Side-chain preferences of a minibinder for a Dit-like phage tail protein

The starting design was an 87-residue minibinder directed at a Dit-like phage tail protein N-terminal domain-containing protein from Eubacteriales. All structures and effects were computed rather than measured, each effect resting on how a structure prediction model rated the interface.

Target, possibly one domain of the full protein: MEFWLMQDKETLQLPVPPPSYTVKKTLNNTSVIVESIGEISFIGKPKLAEIPPISSFFPKKDYSFCQYHTFPTPKECTDLIEKWMASGKPIRYLVTGTSINTLCSIESFEYGEQDGTGDVYFTLTLKEYKVIPS

Starting design: GEPPRSRKEQQQLRLARALRRELGRDIADDWAVSLLEMLEYLVGVFAEEYKSPSTAAELRELRRFIGRYRPALARRIARHRRERGEQ

Predicted starting complex, target first:
């Protein structure tokens, strides 16, 4: 299972996958009261998907458990995500082995060192972004 | 020899290979369409930005794969519509 983030021609596979993965989808159902008929309920369209925070780290060292070994440095990874946040454009989130291939807005990105190794721990919060058809 | 691939090129090639692997799995029609569109986009990027002989060889292989996969997927989608009674 591989976790890919991309915007335009820039791509980043997470070198260390998060320990777990879920996506939440919700319907927007509504009801109205119509005089002389009564309550009428409408089955709504799906809400934008809620993706739980993605928590992992960008390795400073080439650990044997990394999914690939030509990964960028932690600073290069955080700089790239900050660049995407500043762009004002959505990113694409792809998880191989699943049905997830979704445009997302970056809702928050928090990162820092925790254990003195140079590894940078992060939490990335994404929300599904719907492009309005024209 | 060729010059070493940049990190950007390496990541994009890894993505193209991952998309091809996913398209080889038993996956739903809508997901196959989505992944195929991404792979076609990446092939366009490679043709424009990377001129090395090894990348050109991978492009030719990817184009052959797309050329076989796209019509097979179109036939699969049409068959599924007929099986559901859609016209």
């Amino acid at each position: 299972m591989e976790f890919w983030l991309m915007q335009d021609k820039e791509t980043l596979q997470l070198p260390v996958p998060p320990p777990s993965y879920t996506v939440k989808k919700t319907l927007n159902n509504t009801s109205v009261i119509v005089e002389s008929i009564g309550e009428i309920s409408f089955i709504g369209k799906p809400k934008l998907a809620e993706i739980p925070p993605i928590s992992s780290f960008f390795p400073k060292k080439d650990y044997s458990f990394c999914q690939y070994h030509t990964f960028p440095t932690p600073k290069e990874c955080t700089d790239l995500i900050e660049k995407w946040m500043a762009s004002g454009k959505p990113i694409r989130y792809l998880v191989t082995g699943t049905s997830i291939n979704t445009l997302c807005s970056i809702e928050s990105f928090e990162y820092g060192e925790q254990d003195g190794t140079g590894d940078v721990y992060f939490t990335l919060t994404l929300k599904e972004y719907k492009v309005i058809p024209s | 020899g060729e010059p070493p691939r940049s990190r950007k090129e390496q990541q994009q090639l890894r993505l193209a290979r991952a998309l091809r692997r996913e398209l080889g799995r038993d996956i739903a029609d809508d997901w196959a369409v989505s992944l195929l569109e991404m792979l076609e986009y990446l092939v366009g990027v490679f043709a424009e930005e990377y001129k090395s002989p090894s990348t050109a060889a991978e492009l030719r292989e990817l184009r052959r794969f797309i050329g076989r996969y796209r019509p097979a997927l179109a036939r699969r989608i049409a068959r599924h519509r007929r099986e559901r009674g859609e016209q």

The binder met the target with its first two helices. On helix 1, R14 and L15 lay against the target's strand residue W4, with R14 also reaching target Q13 and Y68, and L15 reaching target M6. Toward the ends of that helix, R7 formed a salt bridge with target E76, R21 paired with target E2, and E22 met the target loop at T96 and G97. Helix 2 placed W31 and S34 by target N101, M38 against target M6 and R92, and V45 and E49 beside target K9. Each mutant was compared with the parent sequence, meaning the best design up to that point.

1. L19E scored far below the starting design. Binder L19, on helix 1, had only grazed target L94, yet with glutamate there the binder could not be placed reliably. So light a contact does not explain the result. The leucine may instead have supported the binder's own fold, where a partly buried charge would be costly.

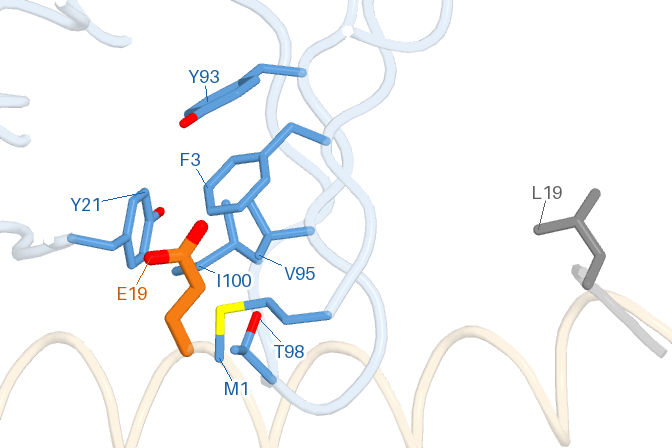
L19E laid onto the parent's pose near target F3, Y93, V95 and I100, with the old side chain gray, the new one orange and target residues blue. These views use one predicted model apiece and draw its polar contacts as dashes; the text goes by what most predictions agree on, which may be fewer bonds.

2. R14Q underperformed in silico. On helix 1, the arginine had rested against target W4 and Y68 and hydrogen-bonded to target Q13; the mutant gave no dependable binding pose. Glutamine can form hydrogen bonds too, but it probably lacked the reach and the flat, cationic end that suit arginine to aromatic neighbours.

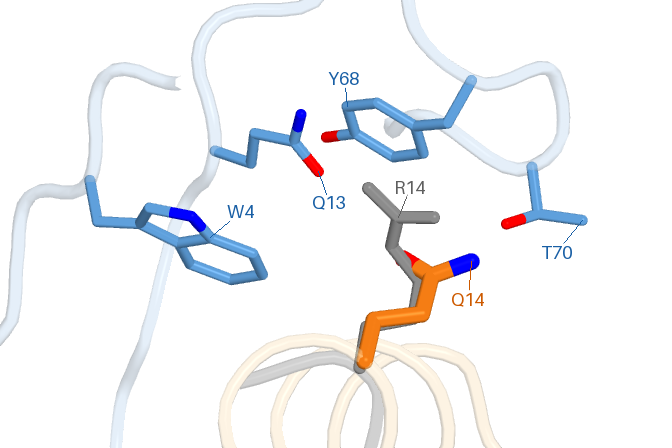
R14Q with target W4, Q13, Y68 and T70.

3. With L42Y, predicted affinity increased greatly, and the mutant became the parent sequence. The leucine on helix 2 had made no lasting contact with the target. Tyrosine lay against target M6, D8 and T11 and hydrogen-bonded to the D8 backbone, suggesting that its ring spanned a gap while its hydroxyl anchored it to the loop. Among other shifts, binder L15 reached target T11 and binder Y41 bonded to target D8, while some packing on target K9 and T98 was lost.

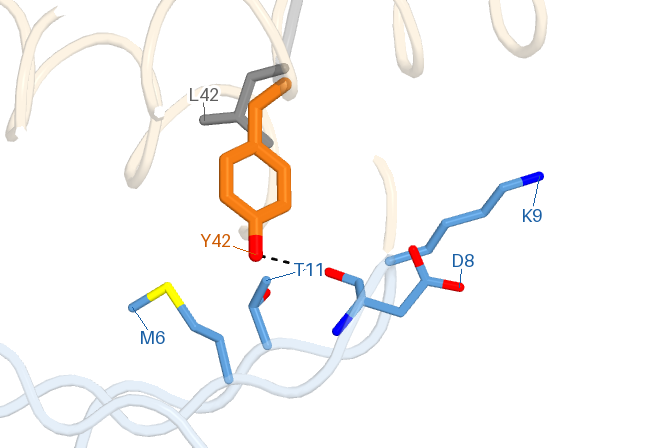
L42Y with target M6, D8, K9 and T11.

4. A18Y came out far behind in the prediction. The alanine, on helix 1, had sat just within reach of target E2, W4 and T96, and the tyrosine mutant had no well-defined placement. The likely cause was crowding: a methyl group may make little contact and still occupy most of the available space.

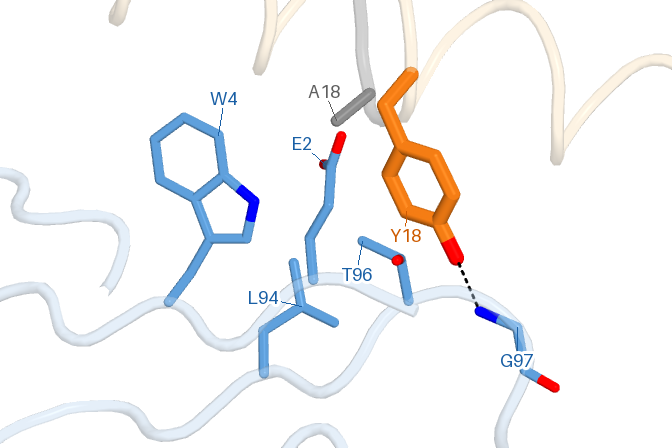
A18Y with target E2, W4, L94 and T96.

5. Q12S scored about level with the parent sequence and was not retained. Glutamine on helix 1 had hydrogen-bonded to the backbone of target K9, whereas serine made no persistent contact. That bond appeared to contribute little, as is common when water can serve equally well as a partner.

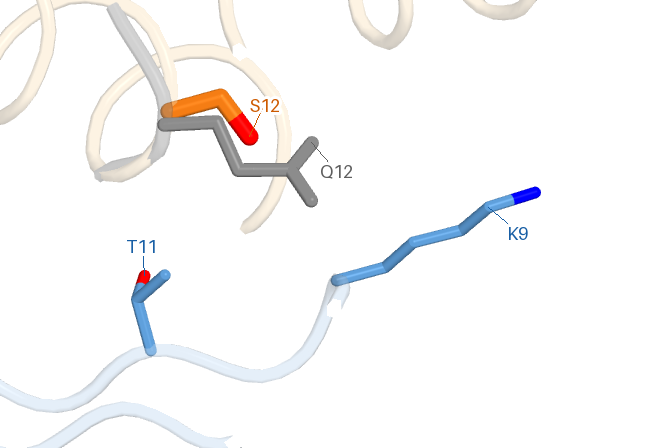
Q12S with target K9 and T11.

6. Q11S outperformed the parent sequence in silico and was carried forward with L42Y. The glutamine, on helix 1, had leaned on target Y68 and hydrogen-bonded to it. Serine bonded instead to the backbone and side chain of target T11. Binder Q10 also gained a hydrogen bond to target T70, although binder Y41 lost its bond to target D8. A shorter, less flexible side chain may have let this part of the helix settle more comfortably.

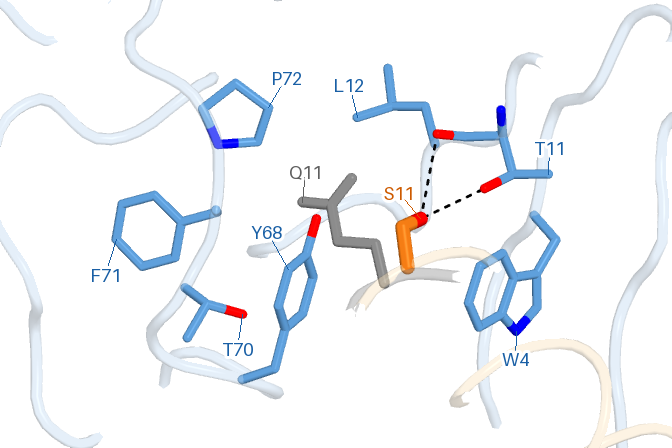
Q11S with target W4, T11, Y68 and T70.

7. Predicted affinity decreased sharply with L15M. Methionine touched the same target residues from helix 1 as leucine had, namely W4, M6 and T11, so its partners alone do not account for the drop. Elsewhere, binder R7, Y42 and E49 lost their packing against target P72, T11 and K9, respectively. Branched leucine perhaps fitted the patch more exactly than flexible methionine, and so kept the surrounding contacts aligned.

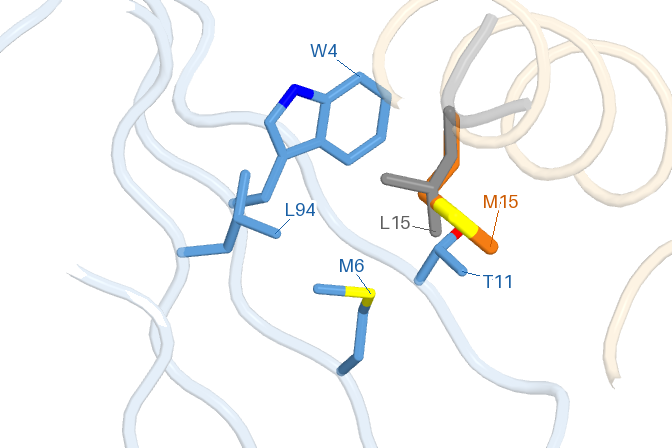
L15M with target W4, M6, T11 and L94.

8. The double mutant Q12S and V45Y scored below the parent sequence. Serine 12 again gave up the bond to the target K9 backbone, while tyrosine 45 on helix 2 lay against K9 much as valine had. Binder S11 lost its hydrogen bonds to target T11, and binder Q10 its bond to target T70. The bulky ring may have displaced the binder, since Q12S had been neutral before, but that was in a different parent and V45Y was not tested alone.

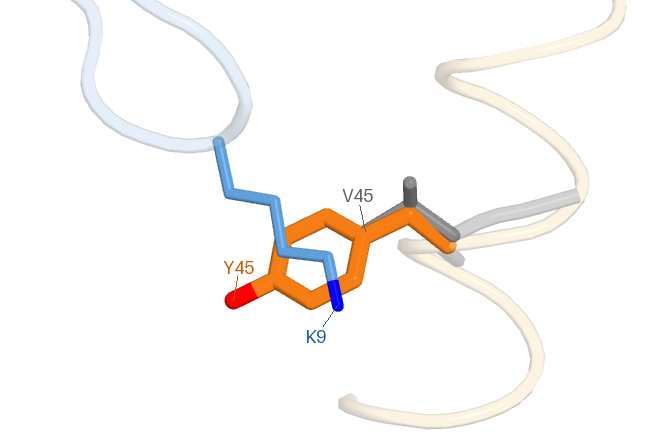
V45Y with target K9.

9. A18I underperformed by a wide margin in silico. Isoleucine pressed against target E2, W4 and T96, which alanine had only brushed. Farther along helix 1, however, R7 lost target P72 and its salt bridge with target E76, and the hydrogen bond to target T70 passed from binder Q10 to S11. Together with A18Y, this suggested that a large residue at position 18 acted as a wedge, even when it added local contact.

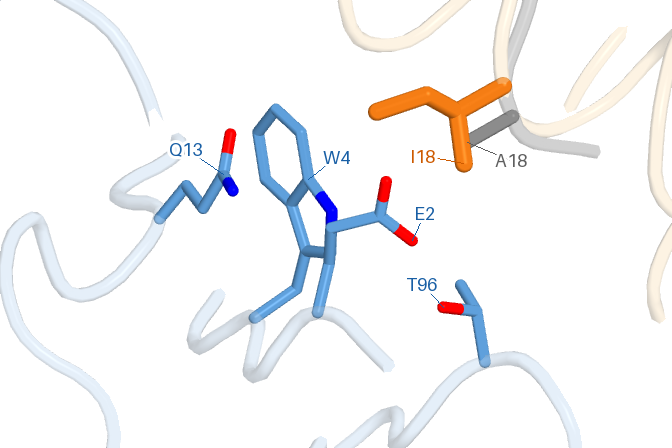
A18I with target E2, W4, Q13 and T96.

10. E22Q combined with Y41L came out far behind in the prediction. Glutamine on helix 1 preserved the glutamate's contact with target T96 and its hydrogen bond to the target G97 backbone. On helix 2, leucine lost the tyrosine's contact with target D8, and E49 ceased to lie against target K9. The missing charge, the missing ring or both could have been responsible.

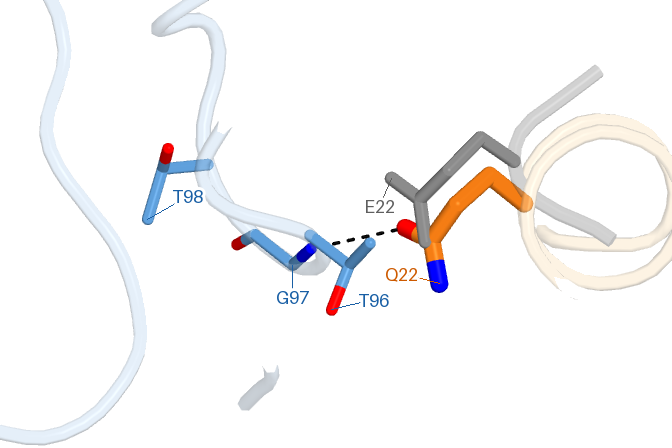
E22Q with target T96, G97 and T98.

11. S34N decreased the predicted affinity. Serine on helix 2 had hydrogen-bonded to target N101, which asparagine merely skimmed. Hydrogen bonds depend closely on distance and angle, and the larger amide presumably could not reproduce the geometry of the short hydroxyl.

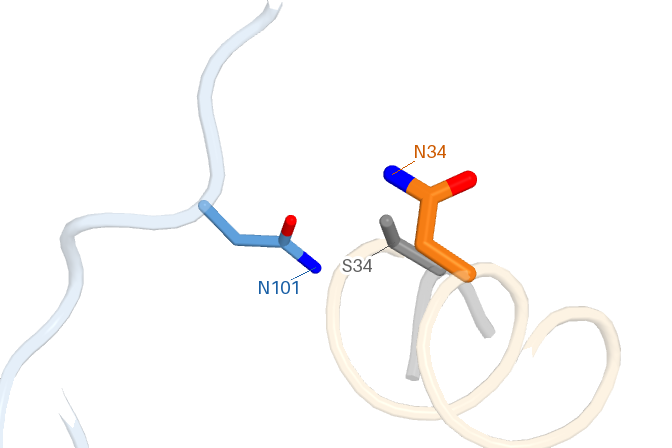
S34N with target N101.

12. S11T together with R14L, both on helix 1, scored below the parent sequence. The new threonine exchanged serine's bonds to target T11 for contact with target Y68 and bonds to target T70. Leucine still covered target W4 and Y68 but could not hydrogen-bond to target Q13. As with R14Q, the result was consistent with a preference for arginine at position 14, though the rearrangement at position 11 may also have contributed.

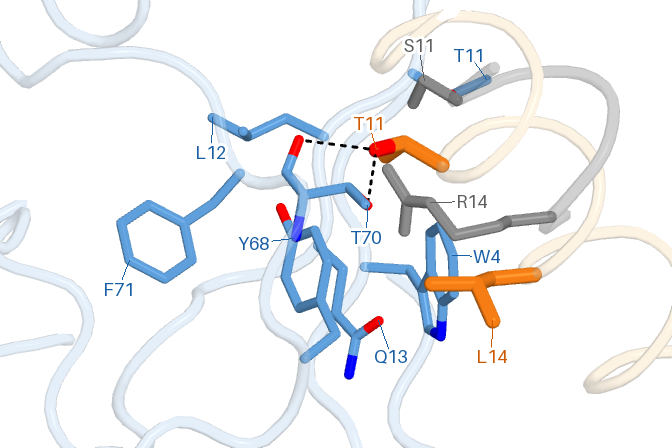
S11T and R14L with target W4, T11, Q13, Y68 and T70.

13. E22K brought a large decrease in predicted affinity. Glutamate had met target T96 and the G97 backbone, but the mutant was modelled in a different pose, with lysine against target F57 and Y121 and salt-bridged to target D119. Reversing the charge probably made the original site less suitable, since a carboxylate can accept hydrogen bonds from backbone amides and a lysine side chain cannot. The new salt bridge evidently did not compensate.

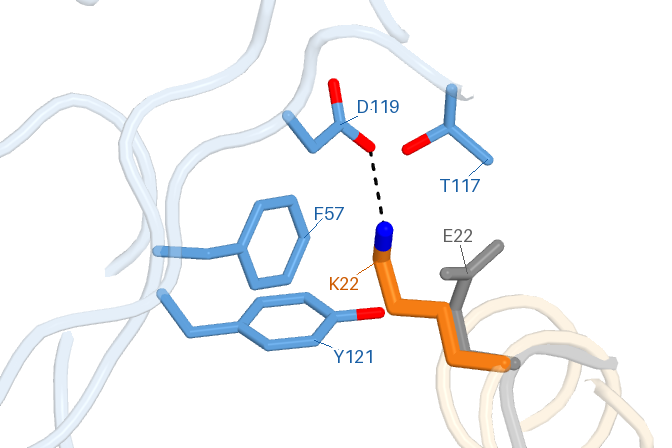
E22K with target F57, T117, D119 and Y121, the old binder laid onto the new pose.

14. Q12L with W31L came out ahead in the prediction, and both mutations entered the parent sequence. Leucine 12 on helix 1 lost the bond to the target K9 backbone and made only glancing contact with target K9 and T11. Leucine 31 on helix 2 rested on target S99, as tryptophan had, and binder S11 lost its bond to the target T11 backbone. These contacts do not explain the gain. Leucine's strong tendency to form helices may have helped, but neither mutation could be credited separately.

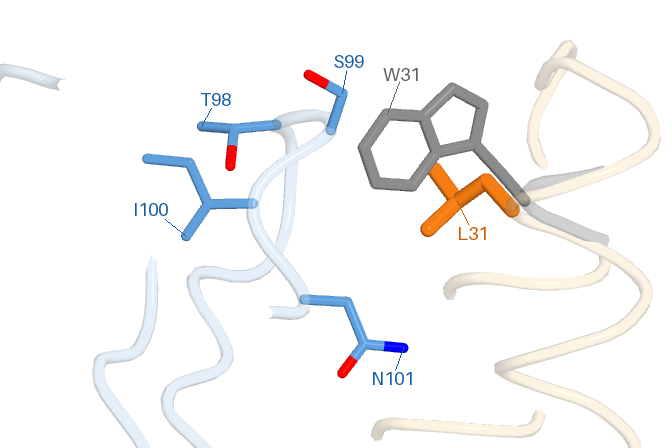
W31L with target T98, S99, I100 and N101.

15. E22Y paired with Y42F scored far below the new parent sequence. Tyrosine 22 spread across target T96, G97 and T98, bonding to the backbone of T98 in place of G97, while binder R25 and L31 lost their contacts with that loop. Phenylalanine 42 stayed against target M6 and T11 but had no hydroxyl for the target D8 backbone. Both the disturbance at the loop and the missing hydrogen bond were plausible causes.

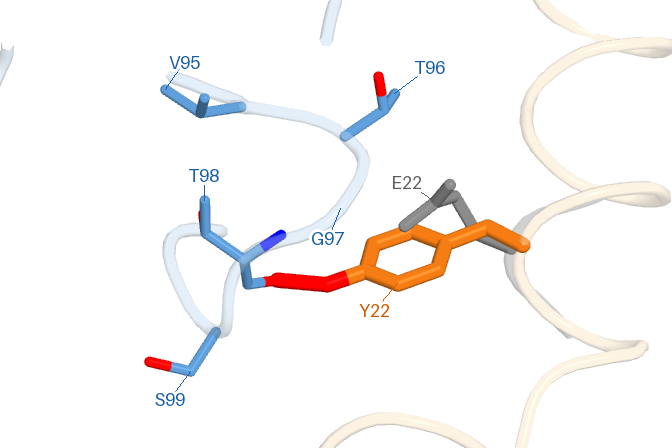
E22Y with target T96, G97, T98 and S99.

16. Y42Q underperformed in silico. Glutamine kept neither the tyrosine's packing against target M6 and T11 nor its bond to the target D8 backbone. Like the original leucine, it found no stable partner on the target, which suggested that this helix 2 position called for a ring and a polar tip together.

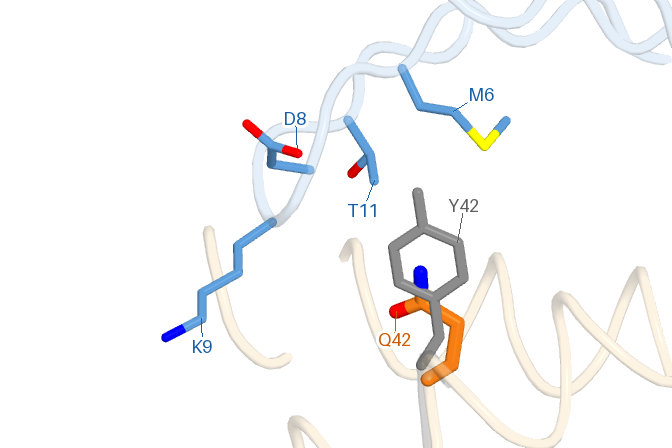
Y42Q with target M6, D8, K9 and T11.

17. With R14Y and M38Y together, predicted affinity decreased greatly. In the parent sequence, R14 on helix 1 had lain against target W4 and Y68 and bonded to target Q13 and T70, while M38 on helix 2 had touched target M6 and R92. No trustworthy pose emerged for the mutant. Rigid rings may have fitted poorly where flexible chains had been, but the effect could not be assigned to either position.

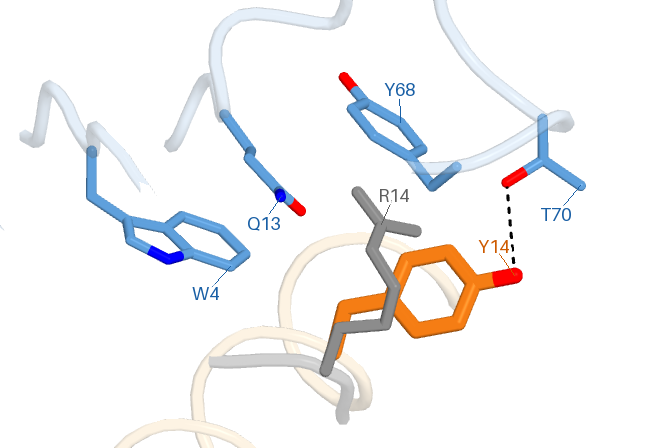
R14Y with target W4, Q13, Y68 and T70.

The best design overall was mutant 14, which carried Q11S, Q12L, W31L and L42Y. It scored far above the starting design, and its interface was predicted with confidence.

Final design: GEPPRSRKEQSLLRLARALRRELGRDIADDLAVSLLEMLEYYVGVFAEEYKSPSTAAELRELRRFIGRYRPALARRIARHRRERGEQ

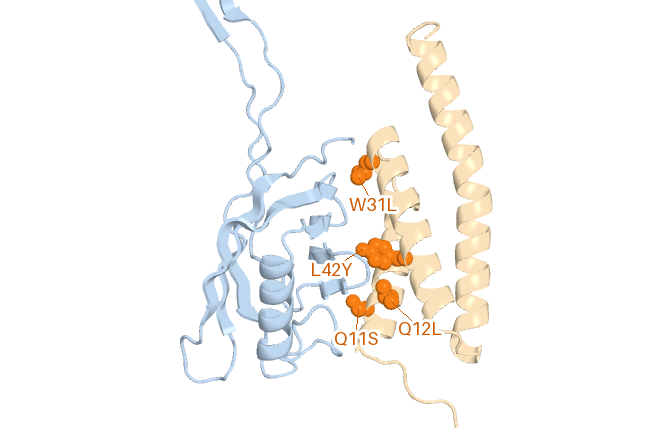
The final complex, with the target pale blue, the binder pale orange and the side chains changed by Q11S, Q12L, W31L and L42Y as orange spheres.

The predictions favored a binder that fitted closely over target W4, M6 and T11 and hydrogen-bonded to the surrounding strands and loops. On helix 1, this meant a small hydroxyl at position 11, arginine at 14 for both aromatic packing and hydrogen bonding, leucine at 15, a residue as small as alanine at 18, and glutamate at 22 for the target G97 backbone. On helix 2, it meant serine at 34 for target N101 and, especially, tyrosine at 42 to cover target M6 and T11 and reach the D8 backbone. Binder position 12 could do without its hydrogen bond, and leucines at 12 and 31 were favored as a pair. Binder M38, Y41 and V45 were changed only alongside other residues, so the case for keeping them was less certain. The changes to avoid in the binder, as modelled, were added bulk at 18, a negative charge in place of leucine 19, a positive charge at 22, loss of the arginine at 14 or the tyrosine at 42, and even such seemingly mild exchanges as methionine at 15 or asparagine at 34.